# Nanobody design against a Stephania cephalantha F-box/LRR-repeat protein

Target, an F-box/LRR-repeat protein or one domain of it: MSCLRSINLSRSRFLSHTGLSNLVVNCQYLVEIDLSGVTKLTDLGALAISKASNLEKLWLAVCRLITDVGIGYIADGCRKLKLIDLRWCLGVGDLGVGLIAVKCEEIRSLYLSYVNVSLIFAQTLSLSC

Starting nanobody, numbered sequentially: QVKLQESGGGLVQPGGSLRLSCASSVPVSSLFENGWYRQAPGKQRELVAGINYYGDTKYADSVKGRFTISRDDAKNTVFLQMNSLTTEDTAVYYCNATKDHDRGYIQYWGQGTQVTVSS

Folding the sequences together gives this model.
């Protein structure tokens, strides 16, 4: 458990934010977490993820209930983040993506298909990369 | 390999309707997402509508309320129902699909079907 560097929890139906918090606290060396399709995951779950300070890759596709607030938590806590997948995170927009871009200085991959970002903001991100 | 083939395009009068079909060589249930894009002459290709494995949909503002995307797993086909068409909907329409992999995803594109809205 404590030696885990990568965990795939995609499509988990019954993952609670409390369970996720316990996982992150007990697995301090986590580098990669896949939470794609965990459609009930909320900003409280994002707060739990934010405690994974060594996280480099985070997959959140179709986490419908996460908003810019939750992304802000992740941006504040996961400073080593190199990849984040936000495809179909319909509650996330310009603010959340901007926080990742500004605060996650090692970011190299942003997957934003079907995210509610403005056209002007998307063009600005393309030029900054 | 995923092969996609569009059909249902053609010439239609303003106010008319068309239904585009995108047949898939693999079960659509094995695909993470499907989309319809369009490109008019001299313009960039733009998203028209998307649907994911979980049934969420997203539409361009210009087509909301007029177009409906759907998947039919039994027919391995994705549809785009287009109602209340205007001349501004004239374009080549492309279907696309995304299949996820452990280290990313791969996009597949159809060859396109022409939709022309004209008197």
């Amino acid at each position: 458990m404590s030696c885990l560097r990568s965990i795939n929890l995609s499509r988990s139906r019954f993952l609670s934010h409390t369970g996720l918090s316990n996982l992150v606290v007990n697995c301090q060396y986590l580098v990669e977490i896949d939470l794609s399709g965990v459609t009930k995951l909320t900003d409280l779950g994002a707060l739990a993820i934010s405690k994974a300070s060594n996280l480099e890759k985070l997959w959140l596709a179709v986490c419908r209930l996460i908003t810019d607030v939750g992304i802000g938590y992740i941006a504040d806590g996961c400073r080593k983040l190199k990849l984040i997948d936000l495809r179909w995170c319909l509650g996330v927009g310009d603010l959340g993506v901007g926080l990742i871009a500004v605060k996650c200085e090692e970011i190299r991959s942003l997957y934003l298909s079907y995210v509610n970002v403005s056209l002007i903001f998307a063009q600005t991100l393309s030029l900054s990369c | 390999q995923v092969k996609l083939q569009e059909s249902g395009g053609g010439l239609v009068q303003p106010g008319g309707s068309l239904r585009l079909s995108c047949a898939s060589s693999v079960p659509v249930s094995s695909l993470f997402e499907n989309g319809w894009y369009r490109q008019a002459p001299g313009k960039q290709r733009e998203l028209v509508a998307g649907i994911n494995y979980y049934g969420d949909t997203k539409y361009a503002d210009s087509v909301k309320g007029r177009f409906t995307i759907s998947r039919d797993d039994a027919k391995n086909t994705v549809f785009l129902q287009m109602n209340s068409l205007t001349t501004e909907d004239t374009a080549v329409y492309y279907c696309n699909a995304t299949k996820d992999h452990d280290r990313g995803y791969i996009q597949y594109w159809g060859q396109g079907t022409q939709v022309t809205v004209s008197s």

Every structure and binding outcome here is a computed prediction, and nothing has been measured.

## CDR1 and CDR2 around the target's Trp88

The first variant is F32D+E33F, in CDR1. Phe32 rests against the target's Val62, Arg87 and Trp88, while Glu33 hydrogen-bonds to Trp88 and touches Tyr114. The pair is predicted to leave binding about as it is. Asp32 forms a salt bridge with the target's Arg11, and Phe33 takes over the patch Phe32 covered, so one ring probably stands in for the other. The starting design stays.

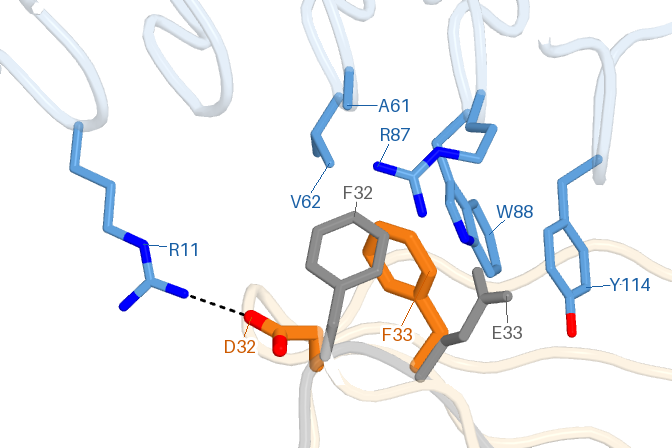
F32D+E33F near the target's Arg11, Val62, Arg87 and Trp88, with old side chains gray, new ones orange and target residues blue. Each close-up shows one of several predicted models, with close polar atoms joined by dashes; a bond that most other predictions lack is treated as absent in the text.

D56F+K58V changes CDR2, where Asp56 pairs with the target's Arg64, Lys58 hydrogen-bonds to its Asn116, and both touch Trp88. This binder is predicted to bind more weakly than the best design so far. The new side chains still make contact, but the salt bridge and hydrogen bond are gone, and nonpolar packing apparently cannot replace them.

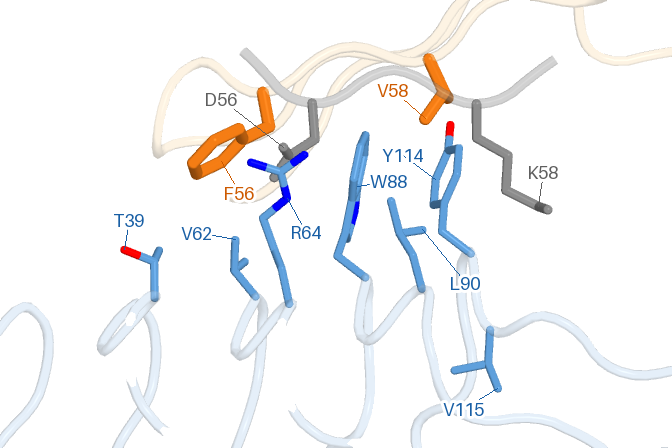
D56F+K58V with the target's Val62, Arg64, Trp88 and Tyr114.

E33D+G104E shortens Glu33, which touches the target's Trp88 and Tyr114, and replaces a CDR3 glycine with no stable contact. After these mutations, predicted affinity is higher. Asp33 keeps the hydrogen bond and now lies against Trp88, while Glu104 finds no steady partner. The binder's Tyr105 also gains contacts with the target's Trp59 and Asp85. A closer fit at Trp88 or a shift in CDR3 could be responsible, and both mutations carry forward.

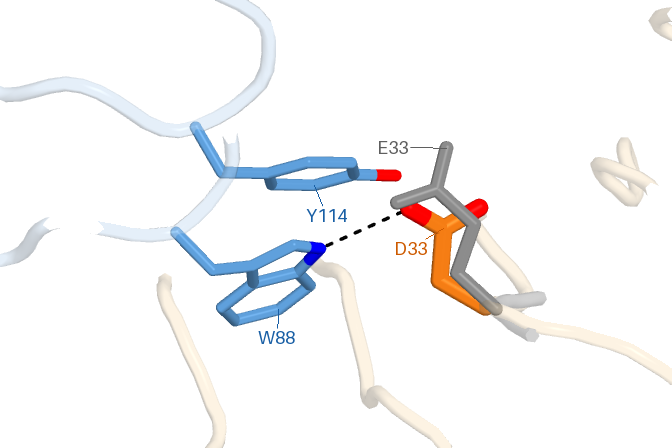
E33D beside the target's Trp88 and Tyr114.

## The target's Arg87 and Val62 and their neighbors

In N34V+Y105H, the binder's Asn34 only grazes the target's Tyr114, whereas Tyr105 hydrogen-bonds to the target's Trp59 and Asp85 and lies against Arg87 and Tyr111. The mutations are expected to make little difference to binding, and neither is kept. Val34 remains marginal. His105 hydrogen-bonds to the target's Asp85 and Arg87, suggesting that one polar ring can substitute for another here.

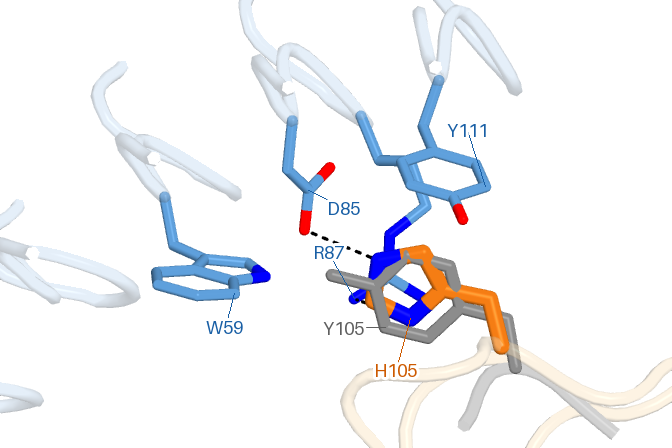
Y105H among the target's Trp59, Asp85, Arg87 and Tyr111.

F32L+Y54H replaces two rings. Phe32 covers the target's Ala61, Val62, Arg87 and Trp88, and Tyr54 hydrogen-bonds to its Arg11 and touches Gly37 and Val62. Modelled binding about matches the best design so far, which stays. Leu32 makes only faint contact, and His54 moves to the target's Thr39 and Arg64. The binder's Tyr53 picks up Val62 and the Gly37 backbone, which may offset the losses.

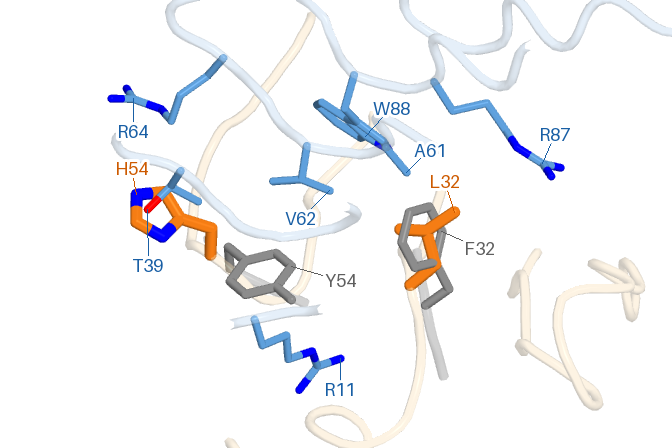
F32L+Y54H with the target's Arg11, Thr39, Val62, Arg64 and Trp88.

N52H+Y105K alters Asn52, a CDR2 residue lying on the target's Trp88, and Tyr105, with its bonds to the target's Trp59 and Asp85. Predicted affinity is about the same, and the pair is set aside. His52 reaches the target's Val62 as well as Trp88. Lys105 loses the hydrogen bonds and brings a positive charge near Arg87, so either that costs little or His52 compensates.

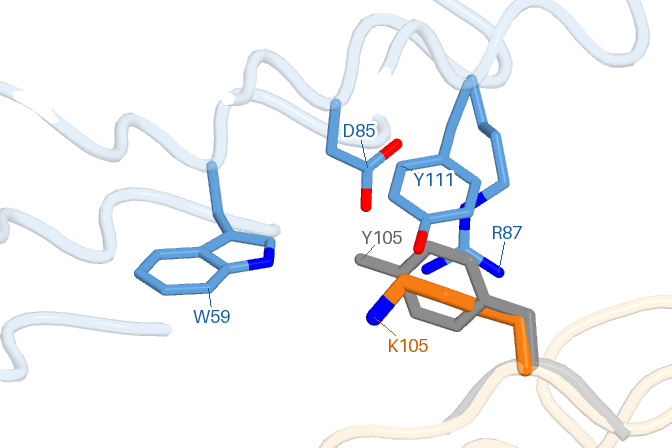
Y105K near the target's Trp59, Asp85, Arg87 and Tyr111.

F32A+N52F removes the ring covering the target's Val62, Arg87 and Trp88 and adds one where Asn52 meets Trp88. The combination is predicted to weaken binding greatly. Ala32 hardly reaches Arg87, and although Phe52 touches Val62 and Trp88, it evidently does not rescue the design. Lost packing at 32 and a poorly suited hydrophobic group at 52 could both contribute.

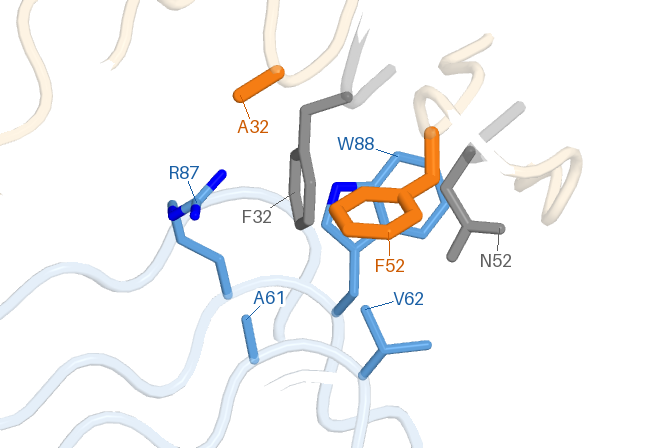
F32A+N52F against the target's Ala61, Val62, Arg87 and Trp88.

F32E alone puts an acid in place of that same ring. This binder is computed to bind more weakly than the best design so far. Glu32 bridges to the target's Arg11 and the binder's Asp33 to Arg87, but the packing at 32 disappears. Unlike in F32D+E33F, no replacement ring arrives, which suggests that covering this patch matters more than adding salt bridges.

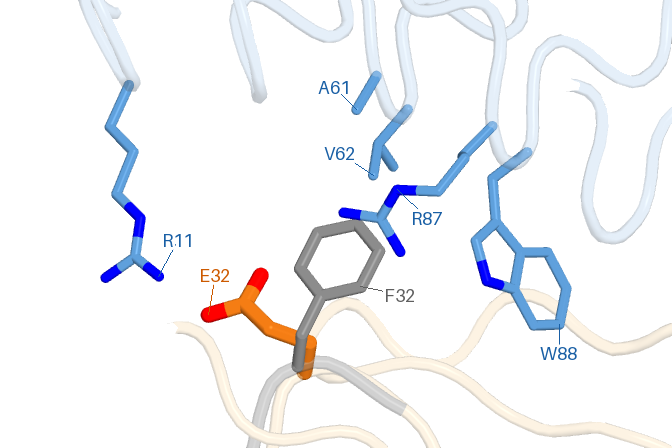
F32E with the target's Arg11, Val62, Arg87 and Trp88.

N52L+N96Y replaces Asn52, on the target's Trp88, and Asn96, a CDR3 residue that just brushes its Tyr114. After these mutations, predicted affinity is far lower. Leu52 touches Val62 and Trp88, and Tyr96 hydrogen-bonds to Tyr114, while the binder's Tyr54 and Tyr105 each lose a contact. These changes hardly explain so large a drop. Both variants with a nonpolar residue at 52 fare badly while histidine is tolerated, hinting at a need for polarity, though none changes 52 alone.

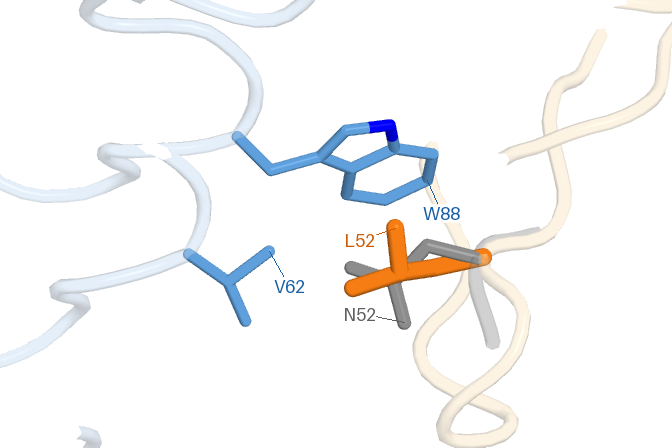
N52L beside the target's Val62 and Trp88.

## CDR2 and the margins of the site

Y54A strips away the ring that hydrogen-bonds to the target's Arg11 and touches Gly37 and Val62. This mutation is predicted to strengthen binding, and it carries forward. The Ala54 backbone hydrogen-bonds to the target's Arg64, and the binder's Tyr53 settles onto Val62. A small side chain may let the loop seat better than tyrosine or histidine does, even with fewer contacts of its own.

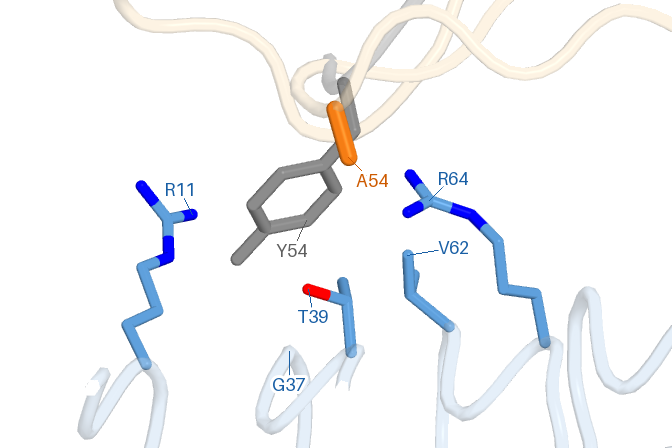
Y54A with the target's Arg11, Gly37, Val62 and Arg64.

In T57P+Y105R, Thr57 skims the target's Trp88 and Leu90, and Tyr105 by now rests only on its Arg87. Expected binding is level with the best design so far, so neither mutation is kept. Pro57 stays peripheral, and Ala54 loses its backbone bond. Arg105 puts like charge beside the target's Arg87, perhaps balanced by a salt bridge from the binder's Asp100 to that same arginine.

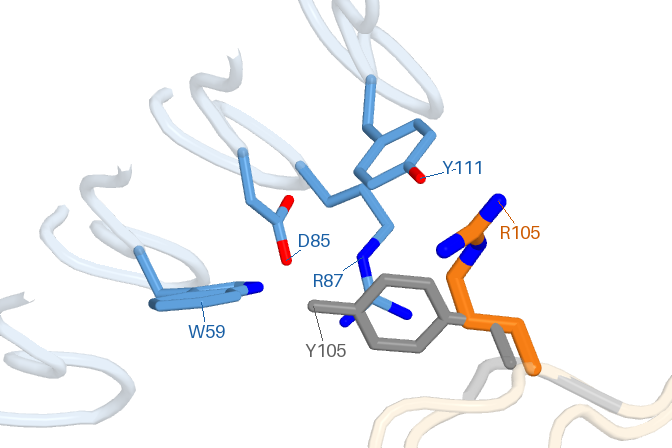
Y105R near the target's Asp85, Arg87 and Tyr111.

G35Y adds a large ring at the end of CDR1, where glycine scarcely meets the target's Tyr114. Predicted affinity falls. Tyr35 does lie against Tyr114, so the contacts do not explain the loss. The ring may crowd the nanobody's own structure.

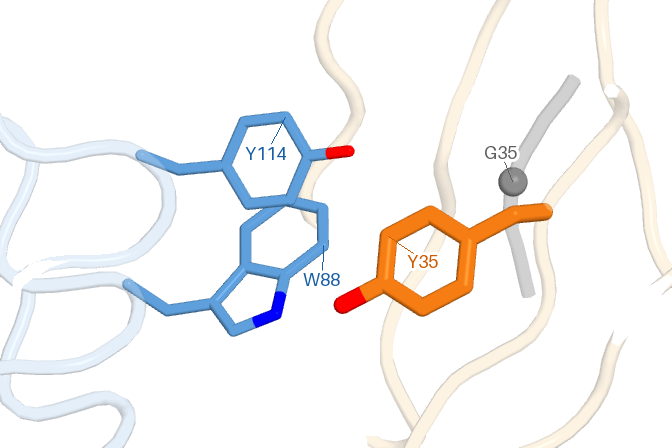
G35Y beside the target's Trp88 and Tyr114.

Y53F removes the hydroxyl from a ring lying on the target's Arg11 and Val62. It is predicted to leave binding much as it is, and Tyr53 stays. Phe53 keeps both contacts and adds the target's Gly37, suggesting that the ring does most of the work.

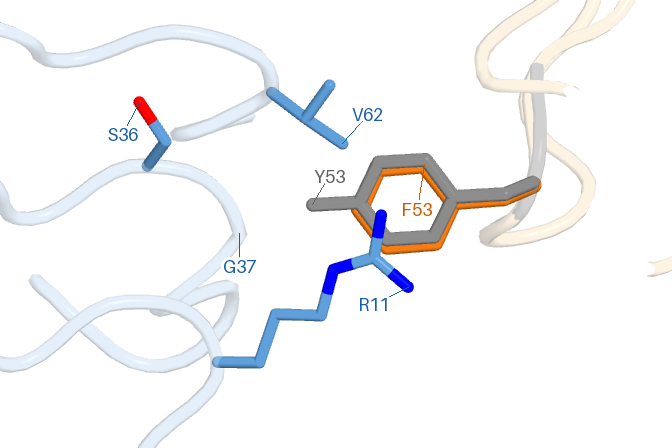
Y53F with the target's Arg11, Gly37 and Val62.

T57H enlarges the threonine at the fringe of the target's Trp88 and Leu90. This binder is modelled to bind about as strongly as the best design so far, which stays. His57 is just as loosely engaged, so the position probably contributes little.

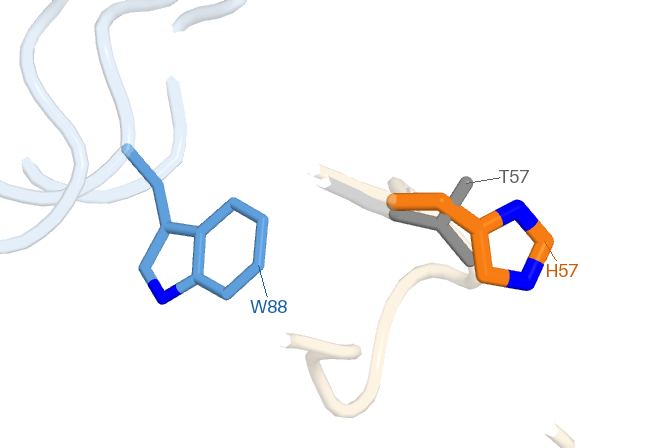
T57H near the target's Trp88.

## CDR3 on the target's strands

R103Y+Y105E changes Arg103, which forms a salt bridge with the target's Asp34 and lies on Trp59, and Tyr105, which touches its Arg87. After these mutations, predicted affinity is higher, and both are kept. Tyr103 hydrogen-bonds to the target's Asn8 and Asp34 while staying on Trp59. Glu105 pairs with Arg87, as does the binder's Asp100. An aromatic with a polar tip and an acid facing arginine both plausibly suit this surface, but their shares cannot be separated.

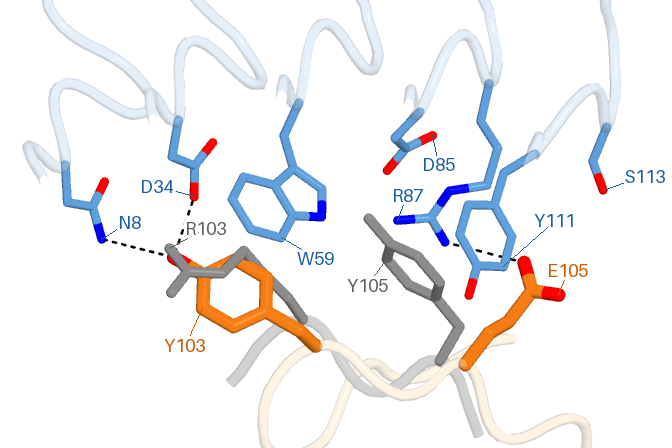
R103Y+Y105E with the target's Asn8, Asp34, Trp59 and Arg87.

## What the predictions favor

The best design overall carries E33D+Y54A+R103Y+G104E+Y105E. It is predicted to bind far better than the start, with a confidently modelled interface.

Final nanobody: QVKLQESGGGLVQPGGSLRLSCASSVPVSSLFDNGWYRQAPGKQRELVAGINYAGDTKYADSVKGRFTISRDDAKNTVFLQMNSLTTEDTAVYYCNATKDHDYEEIQYWGQGTQVTVSS

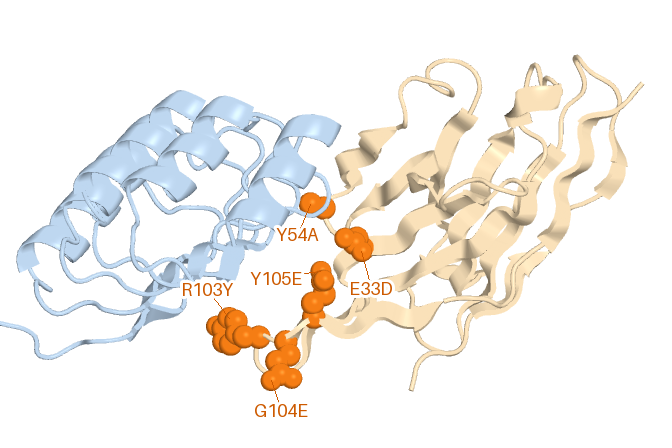
The final complex, with the target pale blue, the binder pale orange and side chains that differ from the start as orange spheres.

The predictions favor an aromatic ring over the target's Val62, Arg87 and Trp88, supplied by the binder's Phe32, with Asp33 hydrogen-bonding to Trp88. In CDR2 they favor a polar residue at 52, a ring at 53 against the target's Arg11 and Val62, and a small residue at 54. Asp56 and Lys58 are worth keeping for their bonds to the target's Arg64 and Asn116.

In CDR3, the favored arrangement places Tyr103 at the target's Asn8, Asp34 and Trp59, and acids at 100 and 105 against its Arg87, though 105 also tolerates other side chains. Binder position 57 appears permissive.

The changes to avoid are removing the ring at 32 with nothing to cover its patch, making 56 and 58 both nonpolar, adding bulk at 35 and, less certainly, putting a hydrophobic residue at 52. An added contact alone does not signal better predicted binding.